# Substitutions in a minibinder against an MCBG-like protein

The starting design is a 63-residue helical minibinder that rests its first and third helices against strands and loops of an MCBG-like protein from Mangrovimonas. All structures and binding outcomes here are computed, not measured.

Target: MSLSIDDRIFKSENFVSTPLQKGEYDYCIFDNCNFAEGDISNSSFMECEFINCNLSNVNMAHTSLKEITFKDCKLTGAQFHKCDPFLLSFKPNNCQLNFASFYNLNLKGIKFTDCNLQNCDFTQADLSKAVFHNCDLKNTQFGQTNLKDTDFRTSFNYTFNPEHNQLKGAKFSKDQVLGLLSHLRIKID

Starting design: DRFRRLADRAYSAARYMDDEAEKRRFAPALQRYLESLDGDEEALRRLLRSPRSAEEMLAVVER

Predicted structure:
């Protein structure tokens, strides 16, 4: 990649019909930008912030994301599993992540805050010591997932089978932990 | 506390090493490398950005 852009603010840009130029972006802020169903593949982002952006179904194949913040973003259907896995790191805050895929990713210690994580795929991921703070996990798949010391205490609607996951030290709230029994189809009154 | 955050990220590169001997060498080598930077954030940033793999990063910090 020959393009390098540092410390720039992209405000209210539409990158759907005019895609973001392939390159390396450092310390950039994308504020209120539209990437929906667009293309950020083969680009690198380090210490960038995406604020109030629409990244729904964006092509992120081979995208490098290092020390990224997503705040108030729509990331519906985002396929993070297609990103470059080396040092992949990001922090979503108040994001719509419904139908996103995190399949087989190393996400140890990741923190999701105030996110809609309905219908996501975390199968085979390493989420050890991750925190799901105030997240909706309805219909989200956990299978062969490392959930050691993962904190679910403020999250809700999870219904995964504990026998298919590593759960030692994972934390749950009393009012939501029964979701781990849903696969048994028992009646709880 | 940007330098500390980036340093923690650099230490996490060990998670991408398959060789246990490399894992054991990495943390001490990185610590010496970071001390040599004397708080130079841009040099630490280059360490995170330029290597394409954990093996390349190890080679840089062991020089």
């Amino acid at each position: 990649m020959s393009l390098s852009i540092d410390d720039r603010i992209f405000k209210s840009e539409n990158f759907v019909s005019t895609p973001l130029q392939k390159g390396e972006y450092d310390y950039c802020i994308f504020d209120n930008c539209n990437f929906a169903e667009g293309d950020i593949s083969n680009s690198s982002f380090m210490e960038c912030e995406f604020i109030n952006c629409n990244l729904s179904n964006v092509n992120m194949a081979h995208t490098s994301l290092k020390e990224i913040t997503f705040k108030d973003c729509k990331l519906t259907g985002a396929q993070f599993h297609k990103c470059d896995p080396f040092l992949l790191s990001f922090k979503p805050n108040n994001c719509q992540l419904n139908f996103a895929s995190f399949y087989n990713l190393n996400l140890k210690g990741i923190k999701f805050t105030d996110c809609n994580l309905q219908n996501c795929d975390f199968t085979q991921a390493d989420l050890s010591k991750a925190v799901f703070h105030n997240c909706d996990l309805k219909n989200t798949q956990f299978g062969q997932t490392n959930l050691k010391d993962t904190d679910f205490r403020t999250s809700f609607n999870y219904t995964f089978n504990p026998e298919h996951n590593q759960l030692k030290g994972a934390k749950f709230s009393k009012d939501q932990v029964l979701g781990l029994l849903s696969h048994l189809r028992i009646k709880i009154d | 506390d940007r330098f500390r955050r980036l340093a923690d990220r650099a230490y996490s590169a060990a998670r991408y090493m398959d060789d246990e001997a490399e894992k054991r060498r990495f943390a001490p080598a990185l610590q010496r490398y970071l001390e040599s930077l004397d708080g130079d954030e841009e040099a630490l940033r280059r360490l995170l950005r330029s290597p394409r793999s954990a093996e390349e990063m190890l080679a840089v910090v062991e020089r």

On helix 1, binder R2, R5 and R9 form salt bridges with target E47 or E67, and binder Y16 lies against target F86 and L87. On helix 3, binder R45 and R49 reach the acidic patch around target D26, while binder L48 rests on target M46. Binder M57, on helix 4, meets target F86.

Each design alters the running best, initially this sequence, and is compared with it. Substitutions always refer to the binder.

## Design 1

Do R to Y at position 2, L to D at position 48 and P to I at position 51 reduce affinity?

Result: Yes, predicted affinity falls sharply, and no reliable pose emerges. The substitutions remove a salt bridge to target E47, put a charge where leucine covered target M46, and replace a loop proline. Their effects cannot be separated.

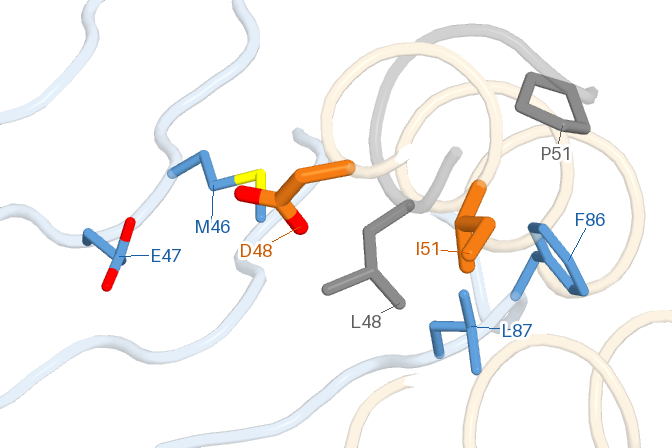
L to D at position 48 and P to I at position 51, overlaid on the earlier pose near target M46 and F86, with old side chains gray, new ones orange and target residues blue. These views use one predicted model apiece and draw its polar contacts as dashes; the text goes by what most predictions agree on, which may be fewer bonds.

## Design 2

Does the variant with L to R at position 48 bind less or more avidly than the running best?

Result: Much less avidly, by prediction. Leucine lies against target M46 and hydrogen-bonds through its backbone to target K66. With arginine, the model finds no convincing placement, suggesting that this spot suits a nonpolar side chain.

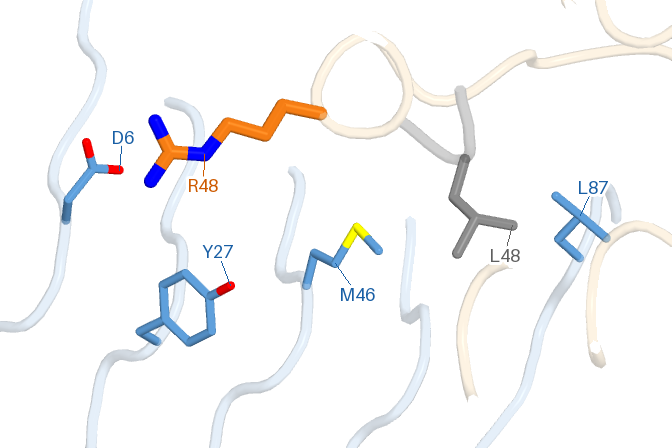
L to R at position 48, overlaid on the earlier pose near target Y27, M46 and L87.

## Design 3

Say we introduce A to K at position 13, A to V at position 54 and M to Q at position 57. Gain, loss or no real change?

Result: A large predicted loss, with the pose uncertain. All three positions border target F86 or L87. Added bulk or polarity may suit this hydrophobic loop poorly, but no substitution is isolated.

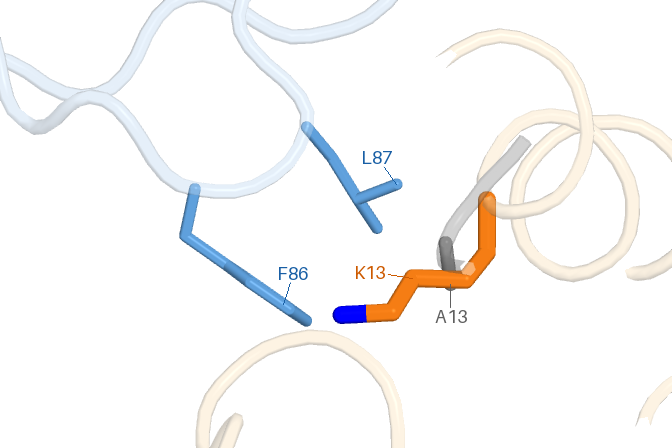
A to K at position 13, with target F86 and L87.

## Design 4

Does R to F at position 49 reduce affinity?

Result: Yes, predicted affinity decreases. Phenylalanine still contacts target E24, D26 and M46, but it cannot keep arginine's salt bridges to the two acids or its hydrogen bond to target S4. The binder shifts, and the lost charge pairing is a likely cause.

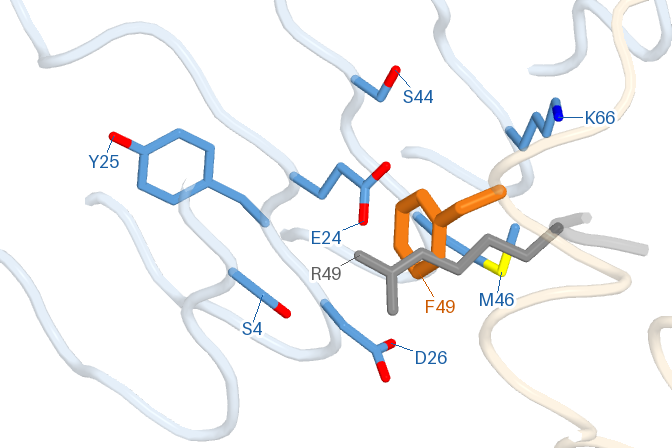
R to F at position 49, with target E24, D26, S44 and M46.

## Design 5

With L to E at position 48, R to K at position 52 and S to A at position 53, is binding less or more avid?

Result: Far less avid in the model, which yields no dependable pose. Another charge replaces the leucine against target M46, although the two loop substitutions near target F86 may also contribute.

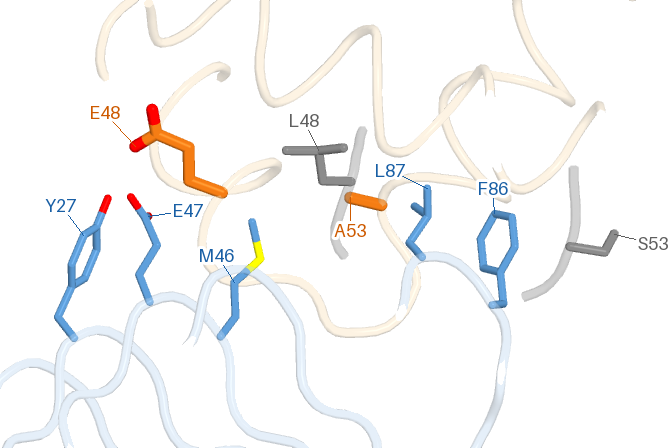
L to E at position 48 and S to A at position 53, overlaid on the earlier pose near target M46 and F86.

## Design 6

Say we introduce R to G at position 9. Gain, loss or no real change?

Result: A predicted gain, so this becomes the running best. Glycine gives up a salt bridge to target E67 and a hydrogen bond to target S89. Meanwhile, binder L6 meets target M46, R2 switches from target E47 to D7, and R15 hydrogen-bonds to the backbone of target L88. Removing the long, charged side chain may let helix 1 settle better.

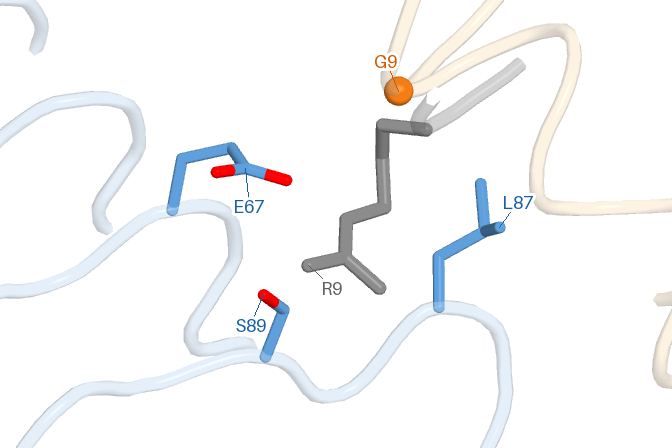
R to G at position 9, with target E67, L87 and S89.

## Design 7

Does L to R at position 6 reduce affinity?

Result: Yes, predicted affinity drops steeply. Arginine gains salt bridges to target D26 and E47 but loses leucine's contact with target M46, and binder R45 leaves target Y27. With glycine at position 9, the new charge pairs apparently cannot offset the lost packing.

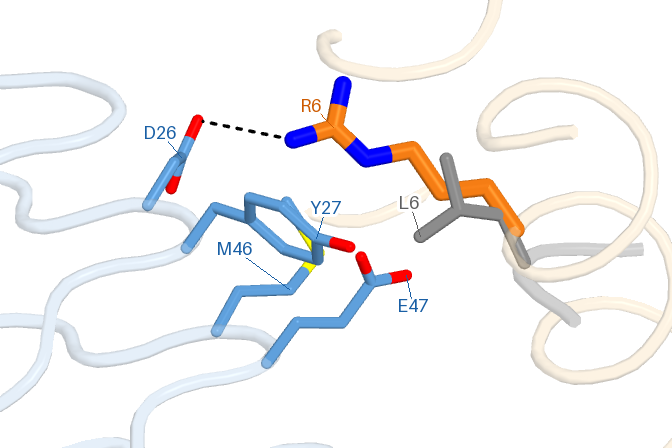
L to R at position 6, with target D26, Y27, M46 and E47.

## Design 8

Does Q in place of R at position 5 make the binder less or more avid than the running best?

Result: Much less avid, by prediction. Arginine pairs with target E47, whereas neutral glutamine makes no lasting contact. Binder R2 moves back to that acid, and the contacts newly made by L6 and R15 in design 6 disappear. The R5 salt bridge probably helps position helix 1.

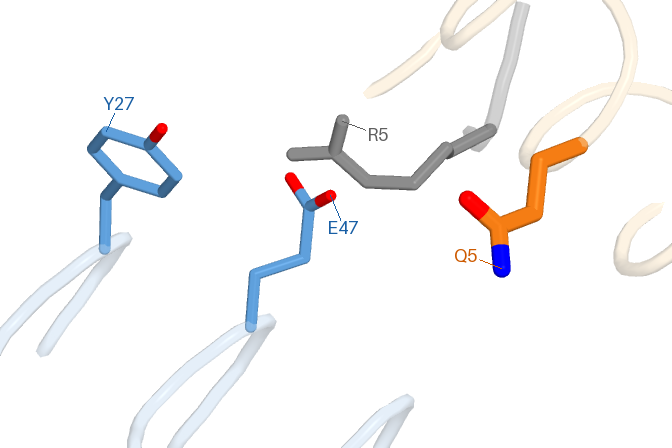
R to Q at position 5, with target Y27 and E47.

## Design 9

Say we introduce R to P at position 49. Gain, loss or no real change?

Result: A large predicted loss, without a credible pose. Proline cannot supply the salt bridges to target E24 and D26 or the hydrogen bond to target S44, and it may also distort helix 3.

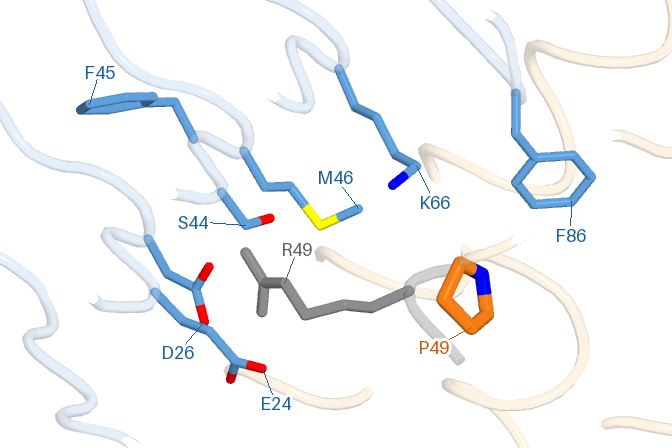
R to P at position 49, with target E24, D26, S44 and M46.

## Design 10

Do L to R at position 6, G to I at position 9 and M to L at position 57 reduce affinity?

Result: No, predicted affinity increases, and all three carry forward in the new running best. Binder R6 pairs with target D26 and E47 as in design 7, but now also hydrogen-bonds to target Y27 and lies against Y27 and M46. Binder I9 fills space beside target M46, E47 and E67, while L57 keeps the contact with target F86. Isoleucine may supply packing that makes R6 workable, though the gain belongs to the combination.

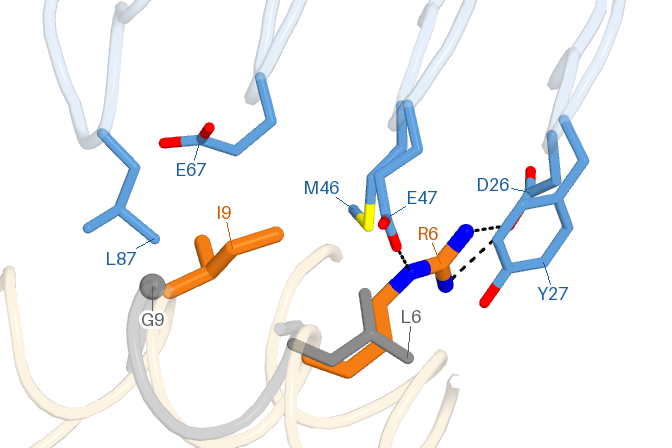
L to R at position 6 and G to I at position 9, with target D26, Y27, M46, E47 and E67.

## Design 11

Does the variant with R to H at position 49 bind less or more avidly than the running best?

Result: Less avidly, by prediction. Histidine keeps contact with target E24, S44 and M46, but a hydrogen bond replaces the salt bridge to target D26. As with phenylalanine, a largely uncharged ring seems a poorer partner for this acidic patch.

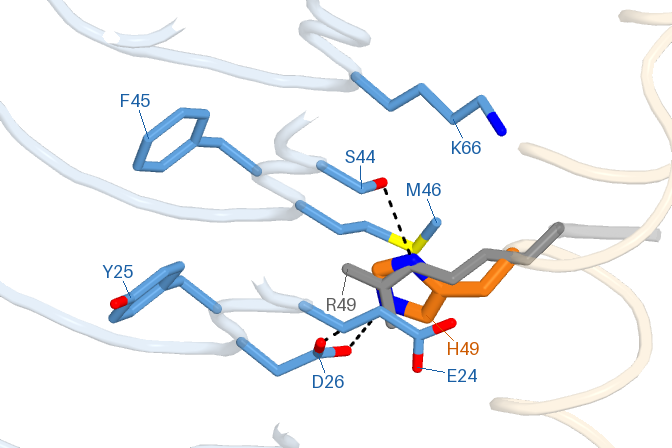
R to H at position 49, with target E24, D26, S44 and M46.

## Design 12

Say we introduce S to A at position 12, Y to K at position 33 and R to H at position 49. Gain, loss or no real change?

Result: A large predicted loss. Histidine again forfeits the salt bridge to target D26, and binder R15 lets go of target N106. Position 12 only grazes target L87 and position 33 makes no regular target contact, so their roles are unclear.

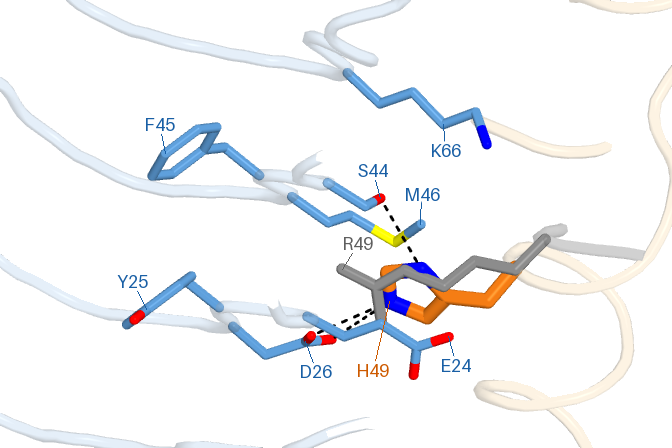
R to H at position 49, with target E24, D26 and M46.

## Design 13

Does S to A at position 12 alone reduce affinity?

Result: Yes, predicted affinity decreases. Both side chains merely brush target L87, and binder R45 loses its packing against target E24. These contacts do not explain why the hydroxyl matters.

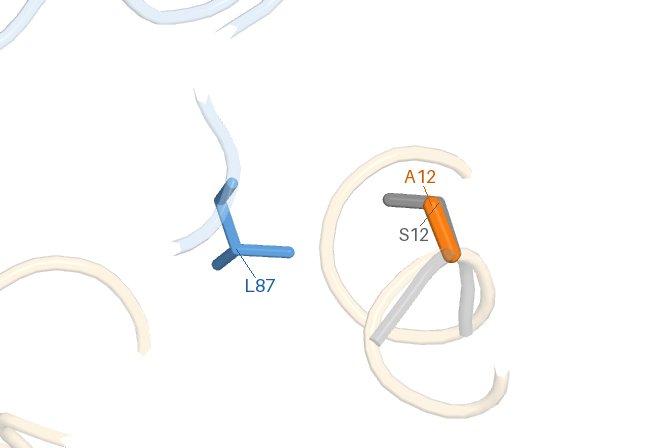
S to A at position 12, with target L87.

## Design 14

With S to V at position 53, is binding less or more avid?

Result: Far less avid in the model, which cannot place the binder reliably. This loop serine hardly meets target F86. Branched valine may disturb the turn into helix 4, something the contacts cannot confirm.

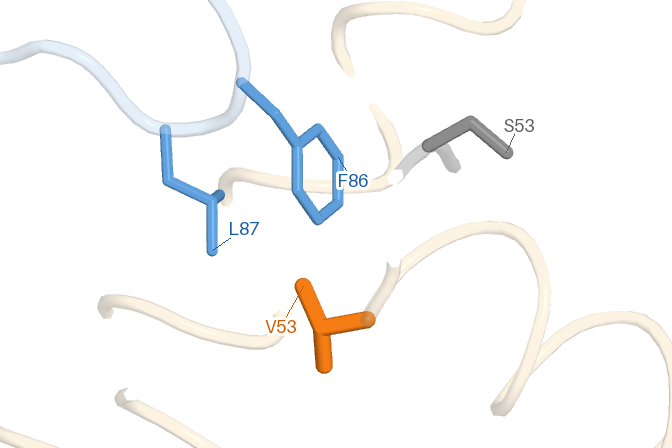
S to V at position 53, overlaid on the earlier pose near target F86 and L87.

## Design 15

Say we introduce E to Q at position 42, R to S at position 45 and V to L at position 60. Gain, loss or no real change?

Result: No real change is predicted, and the running best stays. Serine gives up salt bridges to target E24 and D26 and a hydrogen bond to target S4. Positions 42 and 60 make no sustained target contact, while binder P51 now rests on target F86. R45 appears dispensable, at least in this combination.

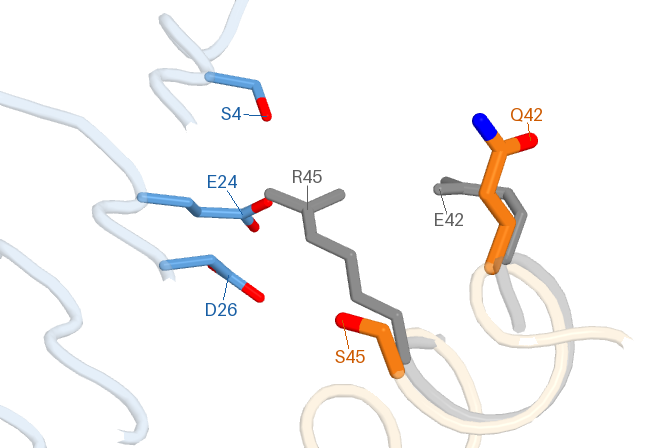
R to S at position 45 and E to Q at position 42, with target S4, E24 and D26.

## Design 16

Does P to A at position 51 reduce affinity?

Result: Yes, predicted affinity falls sharply. Both residues make only glancing contact with target F86, yet binder R6 loses its hold on target Y27 and M46. Proline's rigidity may help keep the helices aligned.

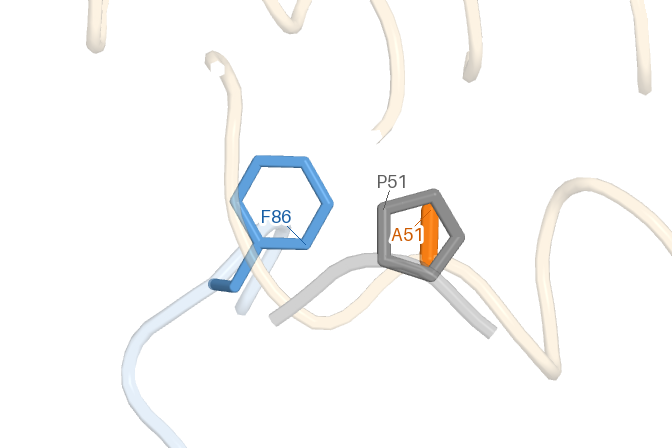
P to A at position 51, with target F86.

## What the predictions favor

Design 10 is the overall best, with a confidently modelled interface and far better predicted binding than the start. It differs from the start by carrying R6, I9 and L57.

Final design: DRFRRRADIAYSAARYMDDEAEKRRFAPALQRYLESLDGDEEALRRLLRSPRSAEELLAVVER

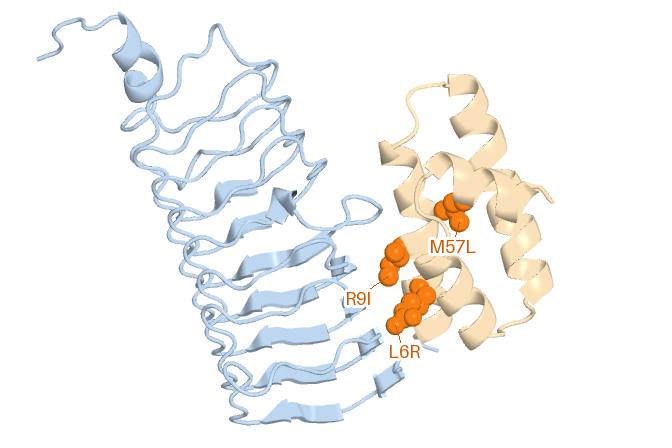
The final complex, with the target pale blue, the binder pale orange and side chains that differ from the start as orange spheres.

The predictions favor well-placed positive charges against the target's acidic surface: binder R5 for target E47, and binder R49 for target D26. Arginine at position 6 is favored only in company with I9 and L57. More charge is not always better, since losing R9 helps and R45 can be replaced in one combination.

Nonpolar contacts complete the interface. Binder L48 and I9 cover target M46, while A13 and L57 meet target F86. Binder R15 and Y16 hydrogen-bond to the backbone of the target's F86 loop, though neither is varied here.

The predictions argue against a charge at binder position 48, glutamine at 5, and aromatic rings or proline at 49. They also favor keeping binder S12, P51 and S53, which matter more than their slight contacts suggest.